# Reading an Interface Swap by Swap: A Minibinder on a Bacterial Restriction Endonuclease

The target is a bacterial restriction endonuclease, an enzyme of the kind that cuts DNA; the sequence may cover one domain of it.

Target sequence: MTRRSDAIQTEFRVCRWVNLREALHHFGTYAGGIQGQQHIKPLHWYVACRLVLEGGFHPDDITPRPPFRVKSRGGRFILEFDPAAAGGGERTVLGGMKTKNVDVVVTKNGIGPVLAVSCKGMTGAFRNLTNRMEETIGECTNLHITYPAMVFGYLFVLRANRQAEAAAALLPSEHAEPARQLAANDIAVTSGGETVESIIRFHSALRELTGRRGIRDDVSRYEAVALGMVEAVGKDAGNVLAGFPPVDSPLRVEDFFQTMYLRYEERFLFGAPDLKSVTTRLEWDPDSPAFHAEPWQEPVRPQLDYEVRTAQST

The binder is a 69-residue helical miniprotein.

Starting design: RETPFQVLRKAYYLAVKRGGKSIAEYAEELLRENYDVGSEEYRRAARMAAILTASPAYVRAQQAMFPID

A model of the two together, with the target as the first chain:
């Protein structure tokens, strides 16, 4: 199988070009060992790639390094797919922060980290959401004390383990085993289709922790938080539940990146005009090779759920 | 040894159920019980606790996770 799903299943050490559907399908259906965050790594890669394509951040500034190369020609920026350029390594930044402390980070030379995303996910054991929240709040607080202007996002996904599916798993099955049977603590959605109380409380807590506005605002808050529940079974595997968070929640995944870009521009463009030559988001030449399918090239370019940041035609 | 977050959770519970002291005051007492006051570990834990107990967002998030009637 040589399509986009093969890229997700083969290796977790090097950033690959994936879309959201591929990343969340991997998370929702992952049954292997979770050492090294293997269940969530494709989501890190999705974020890193989206920061290049939609965000206009240079691949050299992103950890893990996305699989792109930039050429500059006559004032135009040409983006090329280049899997050999991909990385995943630790990076020491100004002030001593190691990039392995944050899942995805954008660092600008002479400034330090300017934008970062923590991409976390739980596949079960939802009574442990408290411990996960505490770890990330501590990380957020320490990072904002050290880097008060850093735009920090929290992208959290939960496997939507359904009670009805757990009941079906008690029937004789043809397996095998690597798939864990679901305990009560692993259930995210009741038989009536409602989200369980532990996740509702987690959502309520995260609502308090989003929306940090300025560098003097609460260091324990993120600039953006998103919470997504991801289907695990059948044709819907990898789909984000439409019914939770509620449609009026500020934590719905579709607003996350635009909020991050807005806070970045407020702080590092409009709030720091002297840094504009370093901080301006690039616009890609619309004829860039990365945007054109080559029938003989692999991997095949993924279908994007966002718009690429292209220069206007003249 | 209890982590700073375990201390803060206990401090929150005591402030709500027992009263008489703020979350910050209970946290300071519990930190002195769990850490050597002269240590760097104590200094870091005390700083984190001071920041978090002064954060209205953290306190409201804590209340949402651990409702106490």
């Amino acid at each position: 199988m040589t399509r986009r799903s093969d890229a997700i299943q083969t290796e977790f050490r090097v950033c690959r070009w994936v879309n959201l559907r591929e990343a969340l399908h991997h998370f929702g259906t992952y049954a292997g060992g979770i050492q090294g965050q293997q269940h969530i790594k494709p989501l890190h890669w999705y974020v890193a790639c989206r920061l290049v394509l939609e965000g206009g951040f240079h691949p050299d500034d992103i950890t893990p390094r996305p699989p792109f190369r930039v050429k500059s020609r006559g004032g135009r920026f040409i983006l090329e797919f280049d899997p050999a350029a991909a990385g995943g390594g630790e990076r020491t930044v100004l002030g001593g922060m190691k990039t392995k402390n944050v899942d995805v980070v954008v660092t600008k030379n002479g400034i330090g980290p300017v934008l970062a995303v923590s991409c976390k996910g739980m596949t079960g054991a939802f009574r442990n959401l408290t411990n996960r929240m505490e770890e990330t709040i501590g990380e957020c607080t320490n990072l904002h004390i050290t880097y008060p202007a850093m735009v920090f996002g929290y992208l959290f996904v939960l496997r939507a383990n359904r009670q009805a599916e757990a009941a079906a798993a008690l029937l004789p099955s043809e397996h095998a085993e690597p798939a864990r049977q679901l305990a009560a603590n692993d259930i995210a959605v009741t038989s009536g289709g409602e989200t369980v109380e532990s996740i509702i409380r987690f959502h309520s807590a995260l609502r308090e922790l989003t929306g940090r506005r300025g560098i003097r605002d609460d260091v324990s808050r993120y600039e953006a938080v998103a919470l997504g529940m991801v289907e695990a079974v059948g044709k819907d595997a990898g789909n984000v539940l439409a019914g939770f968070p509620p449609v009026d929640s500020p934590l719905r995944v579709e607003d996350f990146f635009q909020t991050m870009y807005l806070r970045y521009e407020e702080r590092f463009l409009f709030g720091a005009p002297d840094l504009k030559s370093v901080t301006t988001r690039l616009e890609w030449d619309p004829d860039s090779p990365a945007f054109h399918a080559e029938p003989w090239q692999e991997p095949v370019r993924p279908q994007l759920d966002y718009e690429v940041r292209t220069a206007q035609s003249t | 040894r209890e982590t700073p977050f375990q201390v803060l959770r206990k401090a929150y519970y005591l402030a709500v159920k027992r009263g008489g002291k703020s979350i910050a005051e209970y946290a300071e007492e519990l930190l002195r019980e769990n850490y050597d006051v002269g240590s760097e570990e104590y200094r870091r834990a005390a700083r984190m606790a001071a920041i978090l107990t002064a954060s209205p967002a953290y306190v409201r998030a804590q209340q949402a996770m651990f409702p106490i009637d």

Every structure and every outcome below is computed, not measured, so whether any of these designs really binds is unknown.

In the starting model, the binder sits against two target helices and a nearby loop. From its first helix, F5 packs on the target's E134 and G138, while R9 forms a salt bridge with E134. From its third, M48 and I51 rest on the target's T141 and I145. S55, in a loop, hydrogen-bonds to the target's D218. The fourth helix contributes most: A57 lies on the target's R221, Y58 on I137, A61 on A205 and L209, and A64 on S204 and A205. R60 pairs with the target's E208, and M65 fills a pocket lined by L129, T130, M133, R201, F202 and A205. At the end of the chain, F66 covers the target's T130 and P67 covers R201.

Each design is compared with the baseline, the best design so far. Swaps are carried forward only when predicted binding improves.

## 1. L to I at position 52, A to I at position 61, P to I at position 67

Together these swaps are predicted to impair binding severely, and the baseline stands. Before them, the binder's L52 only grazes the target's I137, T141 and S220, A61 packs on A205 and L209, and P67 lies on R201. Afterwards the model finds no reliable placement for the binder, so new contacts cannot be read. One possible reason is that isoleucine is too bulky for the space at position 61, but the three swaps are not separated.

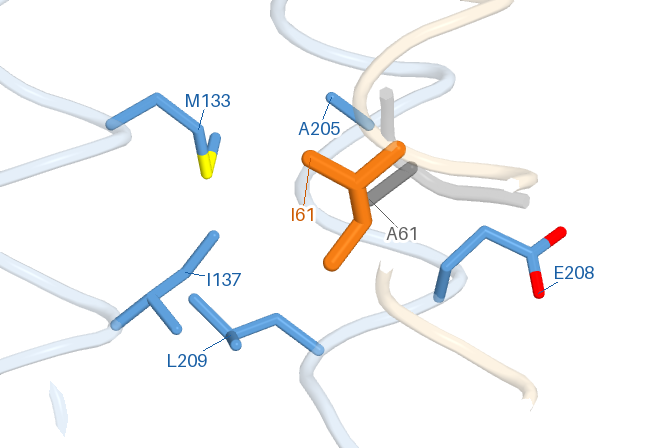
The swap A to I at position 61, with the old side chain in gray, the new one in orange and the target's M133, I137, A205, E208 and L209 in blue. Only one of the repeated predictions is pictured each time, with dashes for its possible hydrogen bonds; only those that persist from model to model count as bonds in the text.

## 2. R to Q at position 9, S to M at position 55

Predicted binding is much weaker, so neither swap is kept. The baseline's R9 holds a salt bridge with the target's E134, and its S55 hydrogen-bonds to the target's D218. Glutamine has no charge to offer E134, and methionine's side chain cannot hydrogen-bond as serine's does. Losing both polar partnerships may explain the drop, though the new complex is not placed with confidence.

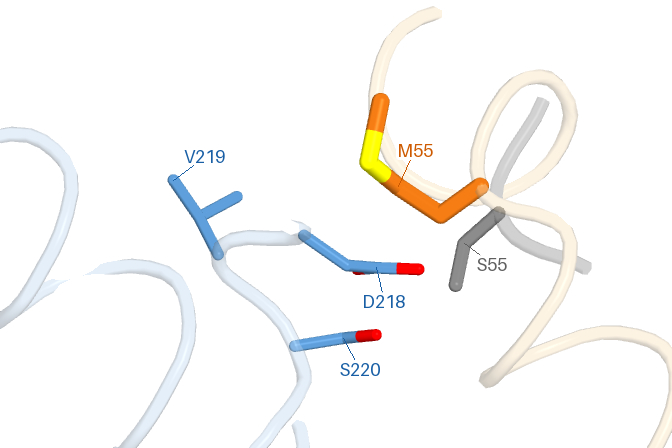
The swap S to M at position 55, with the target's D218, V219 and S220.

## 3. I to S at position 51, A to Y at position 57, Y to W at position 58

This design is expected to have greatly reduced affinity, and the baseline is unchanged. I51 packs on the target's I145, A57 on R221 and Y58 on I137. The swaps trade a greasy side chain for a small polar one, a tiny one for a large ring, and one aromatic for a bigger one. The loss of I51's hydrophobic surface may contribute, but with no dependable pose the blame cannot be divided.

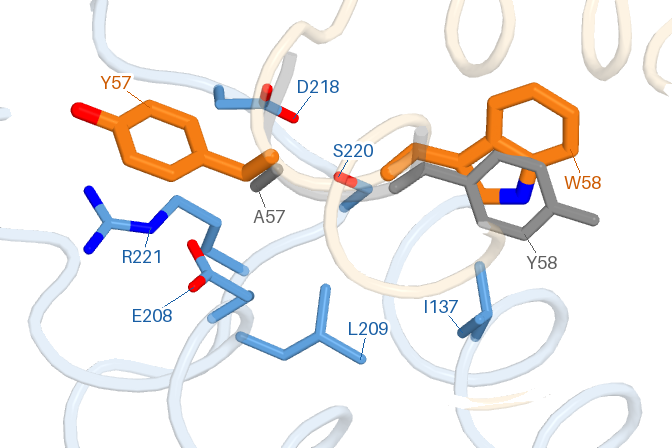
The swaps A to Y at position 57 and Y to W at position 58, with the target's I137, E208, L209, D218, S220 and R221.

## 4. R to K at position 9, A to S at position 57

The pair is predicted to bind more weakly, and the baseline remains. Here the contacts pull in opposite directions. S57 still packs on the target's R221 and gains hydrogen bonds to D218, R221 and the backbone of E208. K9, however, has no steady contact with the target, whereas R9 paired with E134. Lysine is also positive, so charge alone may not be enough at position 9.

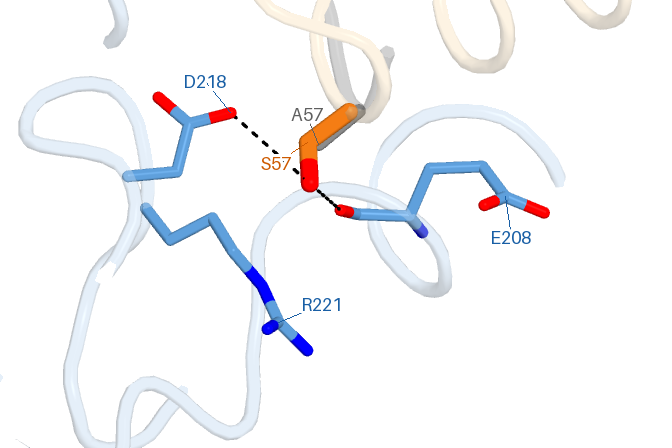
The swap A to S at position 57, with the target's E208, D218 and R221.

## 5. A to V at position 61

This single swap is predicted to weaken binding, so alanine stays. V61 keeps the contacts with the target's A205 and L209 and adds M133, while the binder's M48 newly touches the target's M97. More contact does not mean a better prediction here; the likely cost is crowding from valine's extra bulk.

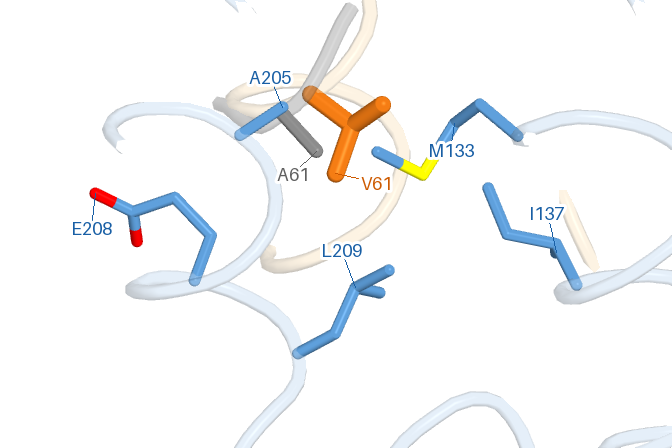
The swap A to V at position 61, with the target's M133, I137, A205, E208 and L209.

## 6. F to A at position 5, P to F at position 56

Predicted binding falls sharply, and both swaps are dropped. The baseline's F5 packs on the target's E134 and G138, while P56 only brushes D218. Alanine removes most of the hydrophobic surface at position 5, a plausible contributor. The pose is unreliable, and the effect of phenylalanine at position 56 is not isolated.

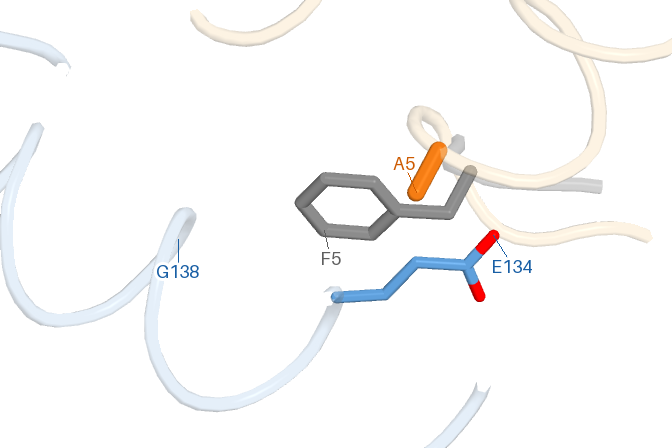
The swap F to A at position 5, laid onto the earlier design's pose, with the target's E134 and G138.

## 7. R to E at position 44

This design is predicted to bind more tightly, and E44 joins the baseline. The swap reverses a charge on the binder's third helix, yet neither R44 nor E44 has a steady contact with the target. The contacts therefore do not explain the gain.

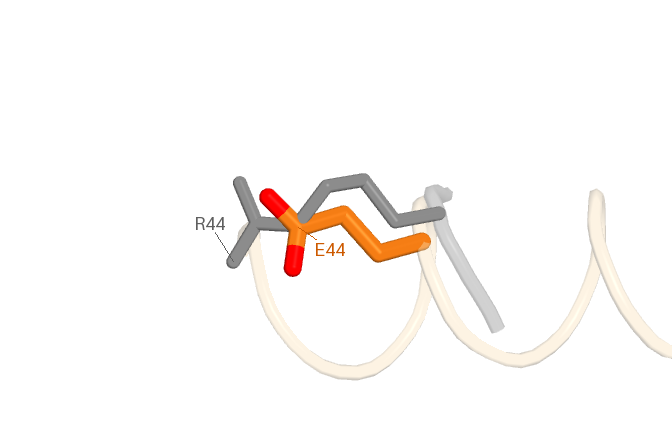
The swap R to E at position 44, where no target residue is close enough to be drawn.

## 8. R to V at position 9

Alone, this swap is predicted to impair binding, and R9 stays. In the current baseline R9 has a hydrogen bond to the target's N131 as well as its salt bridge with E134. V9 has neither, and the binder's I51 also loses its packing on T141. Valine cannot form a salt bridge, which probably accounts for at least part of the loss.

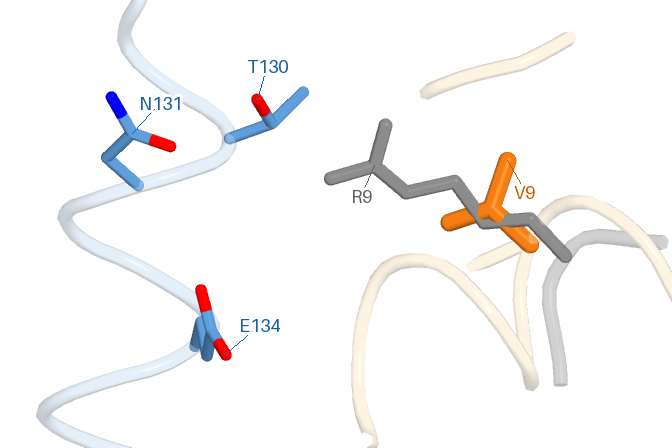
The swap R to V at position 9, with the target's T130, N131 and E134.

## 9. F to K at position 5, A to K at position 57, P to D at position 67

Affinity is expected to drop heavily, and nothing is carried forward. F5 now packs on the target's E134, I137 and G138, A57 on R221 and P67 on R201. K57 would bring a positive charge to the already positive R221, an unfavorable match that may matter. No trustworthy pose emerges to show which swap does the damage.

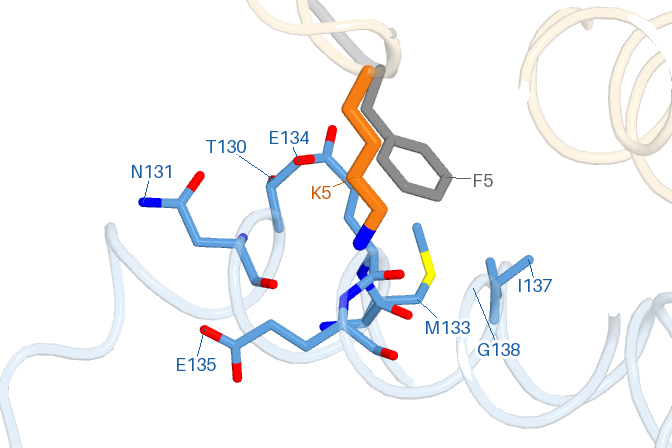
The swap F to K at position 5, laid onto the earlier design's pose, with the target's T130, N131, M133, E134, E135, I137 and G138.

## 10. I to M at position 23, F to N at position 66

Predicted binding is stronger, and both swaps enter the baseline. Position 23 has no steady target contact before or after. At position 66, phenylalanine packs on the target's T130, while asparagine merely skims it. The contacts do not account for the improvement, and neither swap can claim it alone.

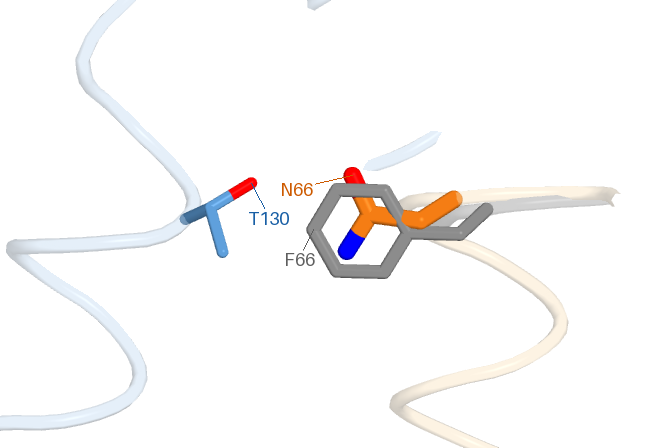
The swap F to N at position 66, with the target's T130.

## 11. R to Q at position 9, M to T at position 48

The two swaps are predicted to cost a great deal of binding, so the baseline holds. Q9 still packs on the target's T130 but loses the hydrogen bond to N131 and the salt bridge with E134. T48 gives up M48's packing on T141. Elsewhere, the binder's F5 loses G138 and R47 loses I145, while Y58 gains packing and a hydrogen bond at E134. That gain evidently does not compensate, perhaps because the charge pairing is gone.

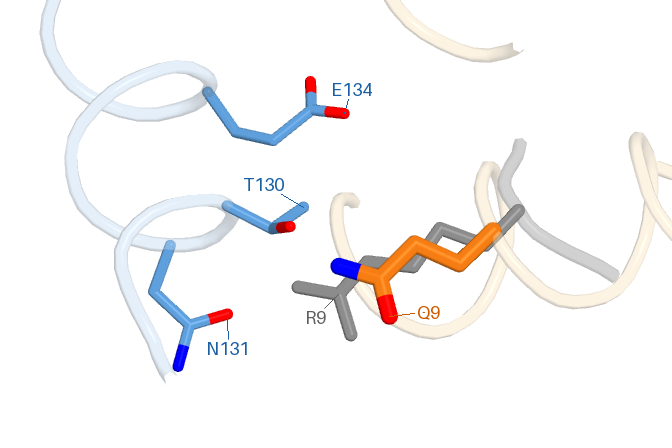
The swap R to Q at position 9, with the target's T130, N131 and E134.

## 12. R to Y at position 47, S to V at position 55, R to H at position 60

This trio is predicted to bind far more weakly, and the baseline stays put. Y47 hardly meets the target's I145, V55 packs on D218 without hydrogen-bonding to it, and H60 touches E208 without the salt bridge R60 had. New hydrogen bonds appear from the binder's A57 backbone to D218, from Q62 to E134 and from N66 to T130. They do not rescue the prediction, possibly because two polar pairings with acidic residues are lost.

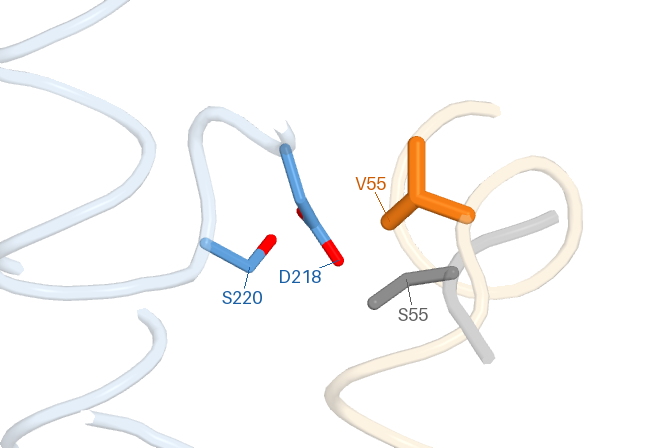
The swap S to V at position 55, with the target's D218 and S220.

## 13. R to D at position 9, A to Q at position 57, N to D at position 66

Predicted binding is much poorer, and all three swaps are set aside. R9 was packing on the target's T130 and bonding to N131 and E134; D9 would place a negative charge near the negative E134, a likely repulsion. A57 was resting on R221 and N66 just reaching T130. The new pose is too uncertain to apportion the loss.

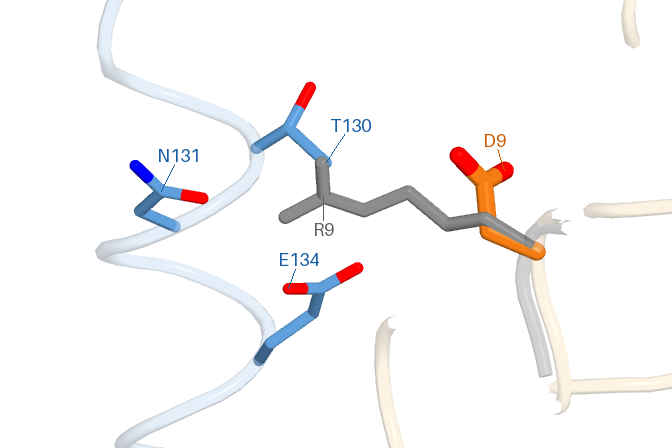
The swap R to D at position 9, laid onto the earlier design's pose, with the target's T130, N131 and E134.

## 14. Y to R at position 12, R to E at position 47, Q to L at position 62

Together these swaps are predicted to improve binding, and all three are carried forward. Position 12 has no steady target contact either way. E47 abandons R47's packing on the target's I145, and L62 lightly touches T130 and M133 where Q62 lightly touched E134. The unchanged N66 gains a hydrogen bond to T130. That bond may help, but the contacts do not settle which swap matters.

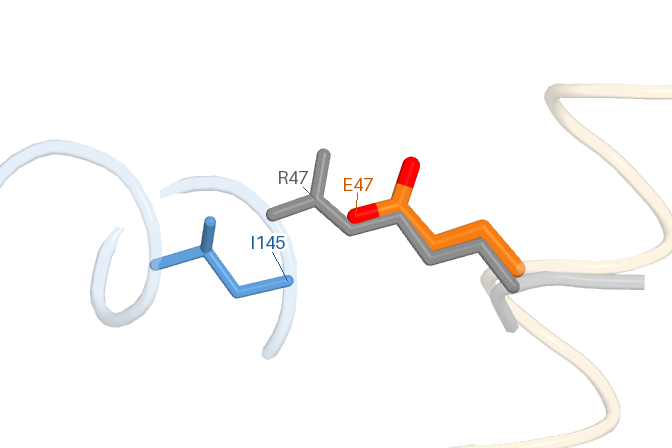
The swap R to E at position 47, with the target's I145.

## 15. E to M at position 2, Y to H at position 13, N to Y at position 66

This design is predicted to bind less well than the baseline, which is retained. Positions 2 and 13 have no steady target contact before or after. Y66 keeps the hydrogen bond to the target's T130 and adds packing, and the binder's S55 gains a hydrogen bond to S220. However, R9 loses its packing on T130 and its hydrogen bond to N131. The larger tyrosine may disturb R9, though the swaps are not tested apart.

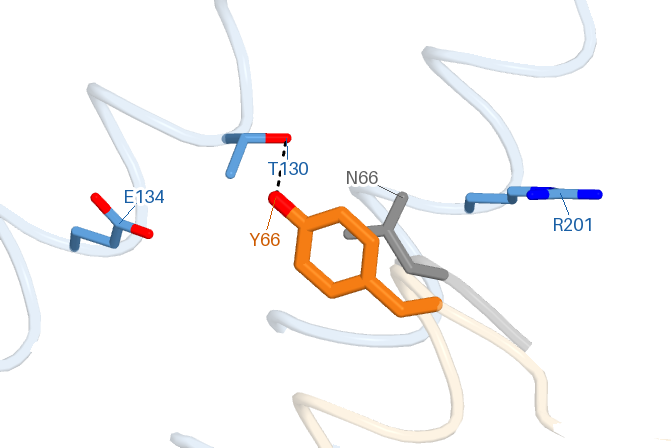
The swap N to Y at position 66, with the target's T130, E134 and R201.

## The best design and what this target wants

The best design is the fourteenth. It carries R44E, I23M, F66N, Y12R, R47E and Q62L, and its predicted binding is far stronger than the starting design's.

Final design: RETPFQVLRKARYLAVKRGGKSMAEYAEELLRENYDVGSEEYREAAEMAAILTASPAYVRALQAMNPID

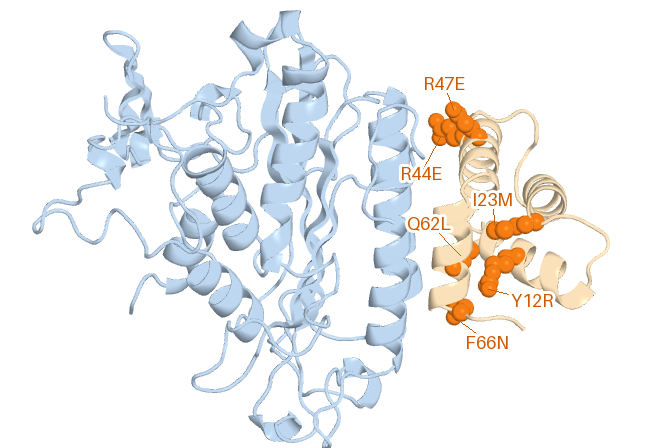
The whole final complex, with the target in pale blue, the binder in pale orange and the side chains that differ from the start as orange spheres.

The predictions favor arginine at position 9, facing the target's E134 and N131. Valine alone weakens the prediction there, and lysine, glutamine and aspartate all appear in weaker designs, though always with other swaps. Position 61 favors alanine: valine alone is worse, and isoleucine sits in a much worse trio. Small and snug suits the surface by A205 and L209.

Other lessons are more tentative, because the swaps came in groups. Keep a large hydrophobic side chain at position 5, hydrophobic ones at 48 and 51, serine at 55 for D218, alanine at 57 by R221, and arginine at 60 for E208. M65 and A64 make central contacts but are never varied. Asparagine at 66 belongs to the best design, while aspartate and tyrosine appear in weaker ones.

Avoid losing the charge partners of E134 and E208, adding bulk at position 61, or judging a swap by its contact count alone. R44E improves the prediction without touching the target, and R47E belongs to an improved design despite giving up a contact.